The target is a bacterial four-helix bundle protein.

Target sequence: MGKKYLQLNGIGAYKTAFHLSNYVWEIVVKWDFFTKDTVGKQFIRAVDSNSANIAEGFGRYSKKDKIKFYRYSFGSMKESLDWNEKAKTRNLITREQYQHILDALNNKLPIELNSLIKFTNEKLTI

Starting antibody Fv, numbered sequentially along each chain: VH: EVQLVQSGAEVKKPGSSVKVSCKASGYNFMIHAISWVRQAPGQGLEWMGVIIPFLDKTNYAQKFQGRVTITADESTSTAYMELSSLRSEDTAVYYCARATLENGLSILYWGQGTLVTVSS VL: NFMLTQPHSVSESPGKTVTISCTRSSGNKGDLRVQWYQQRPGSAPTTVIYENNKRPSGVPDRFSGSIDSSSNSASLTISGLKTEDEADYYCQSSDSSTGRAVFGGGTKLTVL

Every structure and every effect on binding described here is a computational prediction, not a measurement.

Under the heavy-chain substitutions I31->Y and F54->Y, predicted binding is far worse than for the starting design, which serves as the template. In the template, I31 of CDR-H1 rests against target H19, N22, Y23 and E26, while F54 of CDR-H2 covers target H19, L20 and Y23. The candidate cannot be placed reliably on the target. Extra bulk at 31 or a buried hydroxyl at 54 could be responsible.

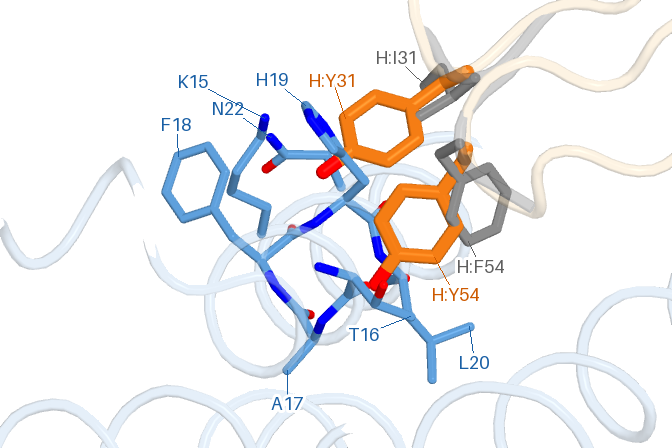
Heavy-chain I31->Y and F54->Y overlaid on the template pose near target H19, L20 and N22, with old side chains gray, new ones orange and target residues blue. Here and below, any dashes link polar atoms that lie close in one sampled model; a bond that most other predictions lack is treated as absent in the text.

If F54->L and L55->F are introduced into the heavy chain, binding is expected to weaken sharply. These CDR-H2 neighbors serve different patches, with F54 near target L20 and L55 against target H100, D103 and A104. Exchanging them leaves no dependable binding mode, which suggests that shape matters here as well as hydrophobicity.

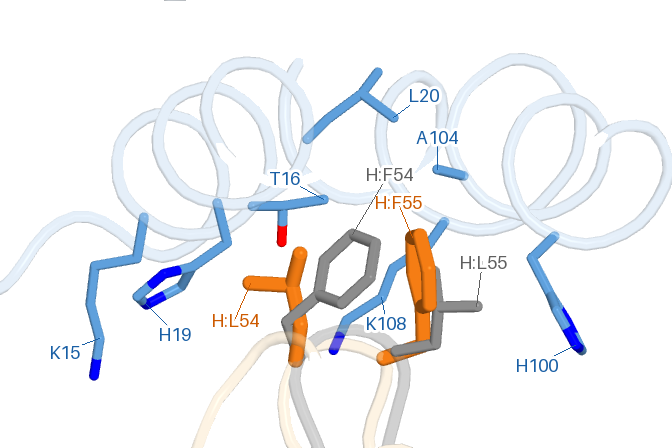
Heavy-chain F54->L and L55->F overlaid on the template pose near target H19, L20, H100 and A104.

The heavy-chain pair F54->M and K57->Y appears highly detrimental to predicted binding. Methionine replaces a flat ring with a flexible chain, and tyrosine removes the charge that lets K57 form a salt bridge with target D103. Either loss may matter, but the modelled complex is too uncertain to interpret.

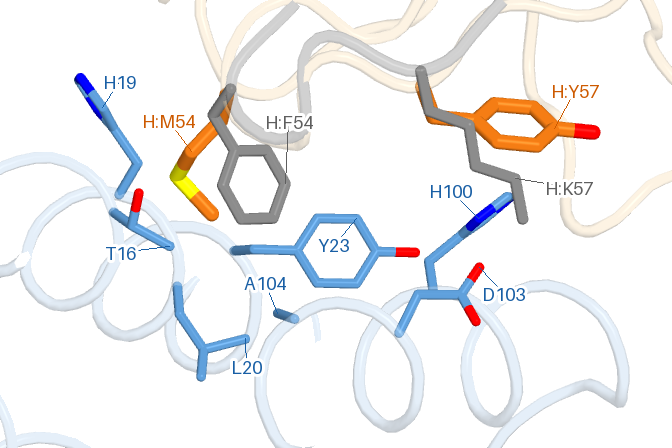
Heavy-chain F54->M and K57->Y overlaid on the template pose near target H19, L20, Y23 and D103.

Heavy-chain L101->D, in CDR-H3, is a predicted improvement on the template. Leucine lies against target Y23 and H100, whereas aspartate forms a salt bridge with target K30, taking that partner from heavy-chain E102. E102 also loses contact with target Q97, and heavy-chain G104 gains a backbone hydrogen bond to target E96. The new polar contacts seem to outweigh the losses and the nearby negative charge of target E26. This candidate becomes the template.

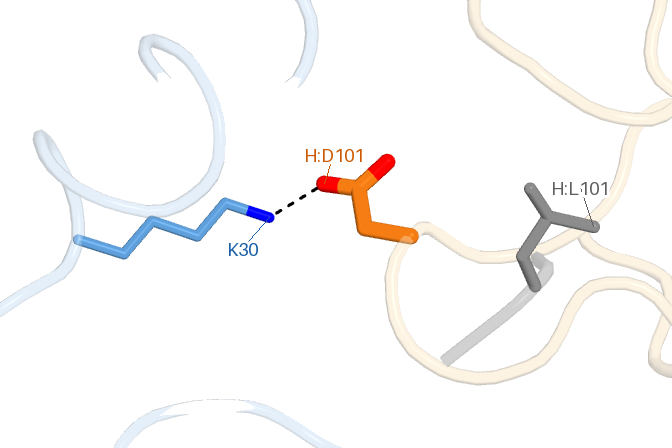
Heavy-chain L101->D beside target K30, with the previous binder overlaid on the new pose.

Swapped into the template, heavy-chain D56->E and L105->D severely impair modelled binding. D56 in CDR-H2 only grazes target K108, as L105 in CDR-H3 does target E96. Neither replacement holds a lasting contact, and the antibody shifts position. Repulsion between the new aspartate and target E96 is possible, but such faint contacts explain little of so large an effect.

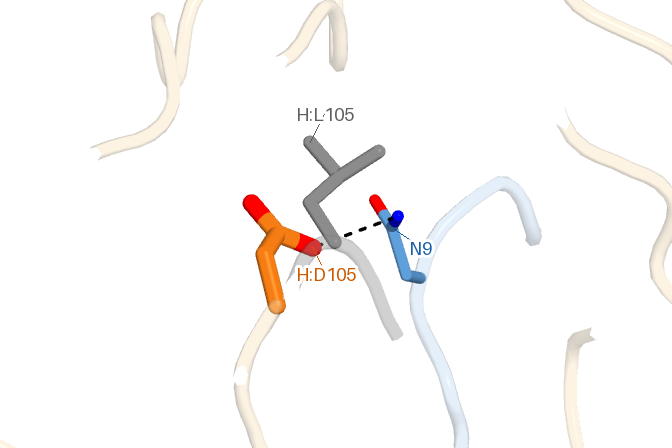
Heavy-chain L105->D and target N9, with the template overlaid on the new pose.

Light-chain G99->D is predicted to make the antibody bind far worse. This CDR-L3 glycine has no stable contact with the target, and the candidate has no well-defined placement, so contacts do not explain the result.

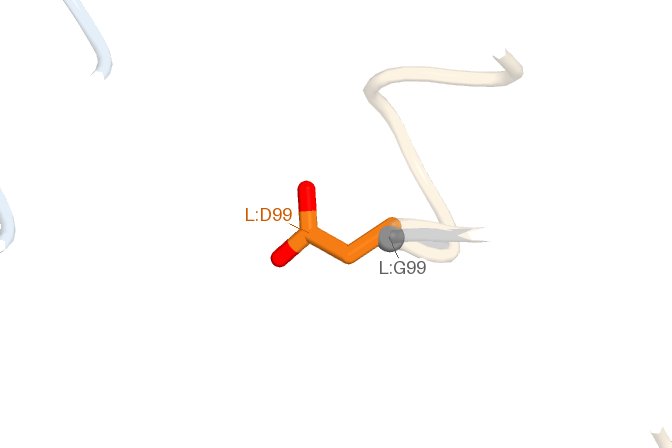
Light-chain G99->D overlaid on the template pose, with no target residue near enough to draw.

Under heavy-chain I52->L and G104->A, computed binding is much poorer. I52 in CDR-H2 leans on target H100, and G104 in CDR-H3 makes the backbone hydrogen bond to target E96. Altered branching at 52 or reduced backbone freedom at 104 might disturb this patch, although there is no trustworthy structure in which to check either idea.

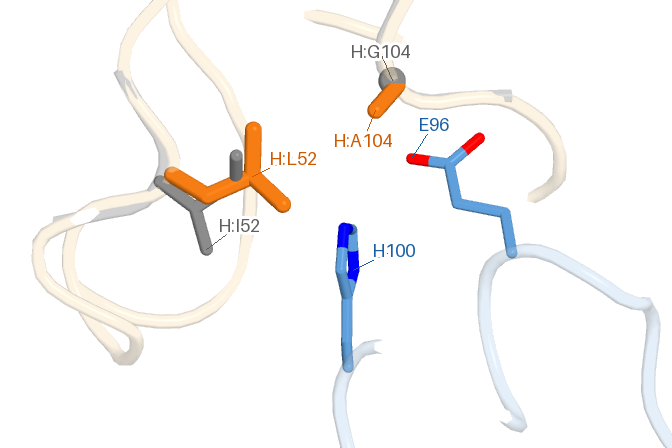
Heavy-chain I52->L and G104->A overlaid on the template pose near target E96 and H100.

If the heavy chain receives N103->D and L105->Q, binding is expected to weaken greatly. Both original CDR-H3 residues merely brush target E96, and the candidate's position on the target is unresolved. An added acid near that glutamate may be unfavorable, or leucine may help shape the loop.

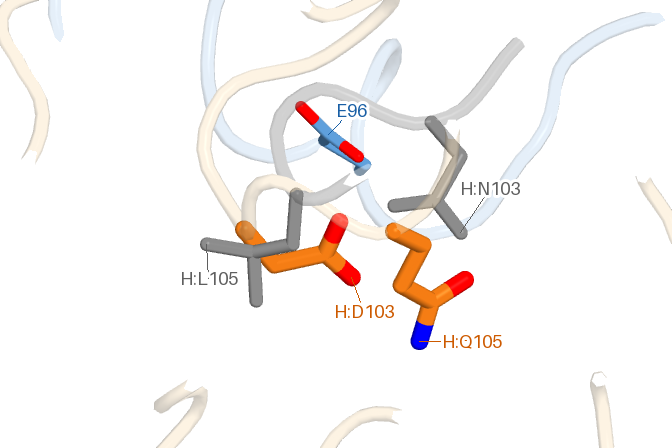
Heavy-chain N103->D and L105->Q overlaid on the template pose near target E96.

Heavy-chain N103->R appears inconsequential for predicted binding. Asparagine makes glancing contact with target E96, while the longer arginine settles against target T94. It gains no salt bridge, which may be why its positive charge brings no clear benefit. The template keeps N103.

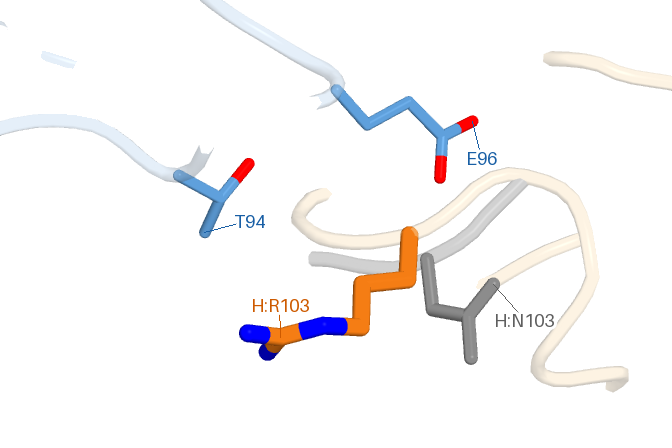
Heavy-chain N103->R beside target T94 and E96.

The heavy-chain combination of N103->R and G104->E ranks as a computed improvement on the template. R103 lies against target T94 and E96. E104 keeps the backbone hydrogen bond to target E96 and, despite that residue's like charge, uses its new side chain to pack against and hydrogen-bond with target H100. Heavy-chain E102 also recovers its salt bridge with target K30. Since arginine alone changes little, the gain probably comes from E104, at least with R103 beside it. Both substitutions enter the template.

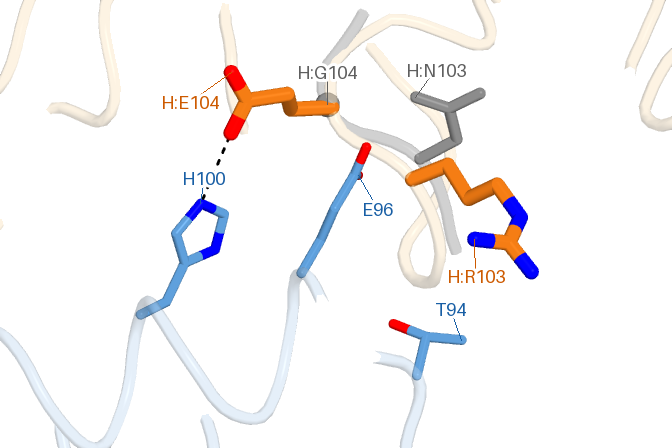
Heavy-chain N103->R and G104->E with target T94, E96 and H100.

Placed in this template, heavy-chain F54->W strongly impairs predicted binding. Phenylalanine fits against target H19, L20 and Y23, but tryptophan meets target F74 in a displaced complex. Heavy-chain L55, D101 and E102 lose their respective contacts with target D103, Q97 and K30. The larger ring system probably does not fit the original site.

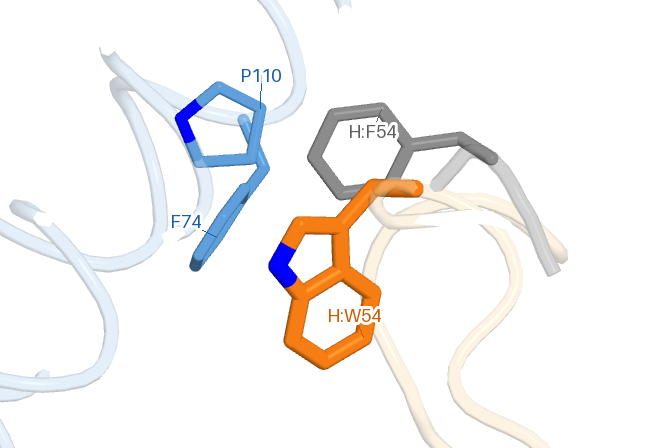
Heavy-chain F54->W with target F74 and P110, the template overlaid on the new pose.

Heavy-chain I31->N is predicted to make the antibody bind worse. Asparagine still touches target Y23 and E26 and adds hydrogen bonds to E26 and the backbone of N22, but no longer packs against H19 or N22. Elsewhere, heavy-chain E74 loses its salt bridge with target K15, and heavy-chain D101 its backbone hydrogen bond to target Q97. The new bonds apparently fail to repay these losses and the cost of taking an amide out of water.

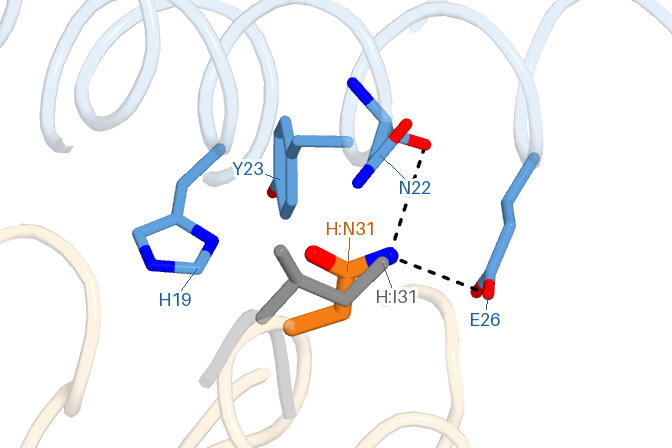
Heavy-chain I31->N among target H19, N22, Y23 and E26.

Under heavy-chain E102->H, modelled binding is weaker. Histidine preserves this CDR-H3 position's backbone hydrogen bond to target T94 but gives up the salt bridge with target K30. Heavy-chain D101 also loses its backbone hydrogen bond to target Q97. A negative side chain seems better suited to facing the lysine.

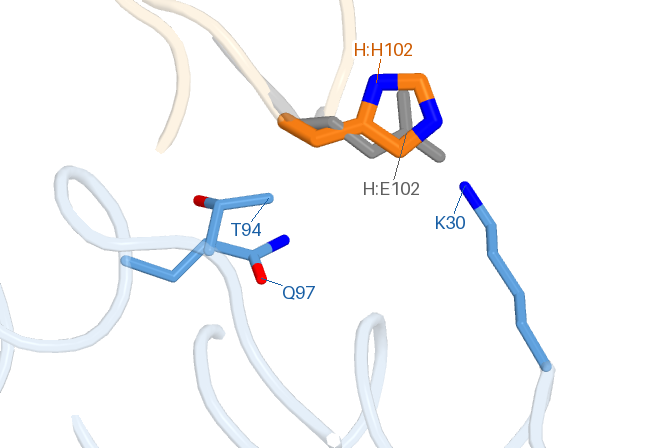
Heavy-chain E102->H with target K30, T94 and Q97.

If heavy-chain D101->L and light-chain G99->D are introduced together, binding is expected to improve. The restored leucine trades a salt bridge with target K30 for packing against target Y23, E26 and I27, removes a like charge near E26, and retains the backbone hydrogen bond to Q97. Light-chain D99 forms a salt bridge with target R95, though it sits close to target E96. Heavy-chain I31 loses contact with target H19, and heavy-chain H32 its hydrogen bond to target E26. Both incoming residues are disfavored in earlier comparisons, so their value probably depends on each other or on heavy-chain R103 and E104. Both are kept.

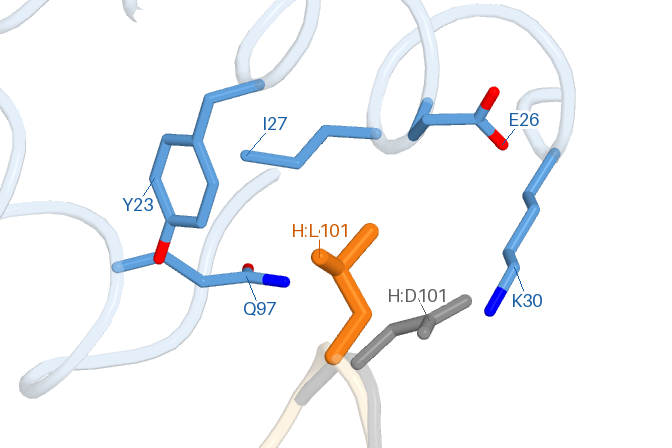
Heavy-chain D101->L with target Y23, E26, I27, K30 and Q97.

This candidate is the best of the series, with far better predicted binding than the starting design. It differs from the start by heavy-chain N103->R and G104->E and light-chain G99->D.

Final sequence: VH: EVQLVQSGAEVKKPGSSVKVSCKASGYNFMIHAISWVRQAPGQGLEWMGVIIPFLDKTNYAQKFQGRVTITADESTSTAYMELSSLRSEDTAVYYCARATLERELSILYWGQGTLVTVSS VL: NFMLTQPHSVSESPGKTVTISCTRSSGNKGDLRVQWYQQRPGSAPTTVIYENNKRPSGVPDRFSGSIDSSSNSASLTISGLKTEDEADYYCQSSDSSTDRAVFGGGTKLTVL

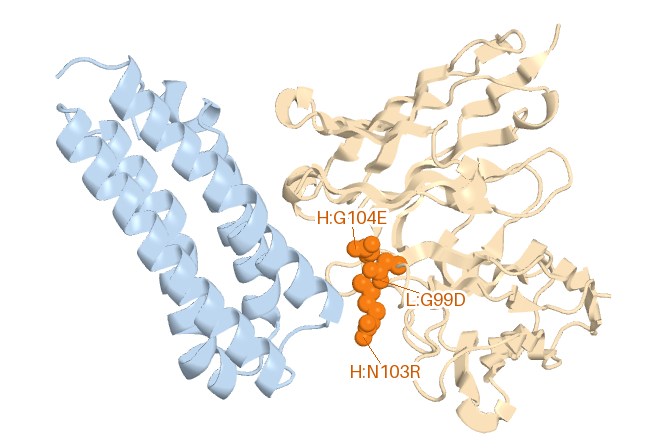
The final complex, with the target pale blue, the antibody pale orange and side chains that differ from the start as orange spheres.

Against this target, the predictions favor a hydrophobic center bordered by matched charges. Heavy-chain M30, I31, F54 and L101 cover the helical face bearing target H19, L20, Y23 and I27, while heavy-chain I52 and L55 meet target H100. Phenylalanine is preferred at heavy-chain 54 and a branched nonpolar side chain at 31. Around this center, heavy-chain K57, E74 and E102 pair with target D103, K15 and K30, respectively, and heavy-chain E104 engages target H100. Light-chain D99 pairs with target R95, but is favored only alongside the final CDR-H3 sequence.

In the heavy chain, the predictions argue against tryptophan at 54, a small polar amide at 31 and loss of the acid at 102. They also suggest caution with any other change at 54 and with replacing I52, L55, K57 or L105, although that evidence comes only from paired substitutions.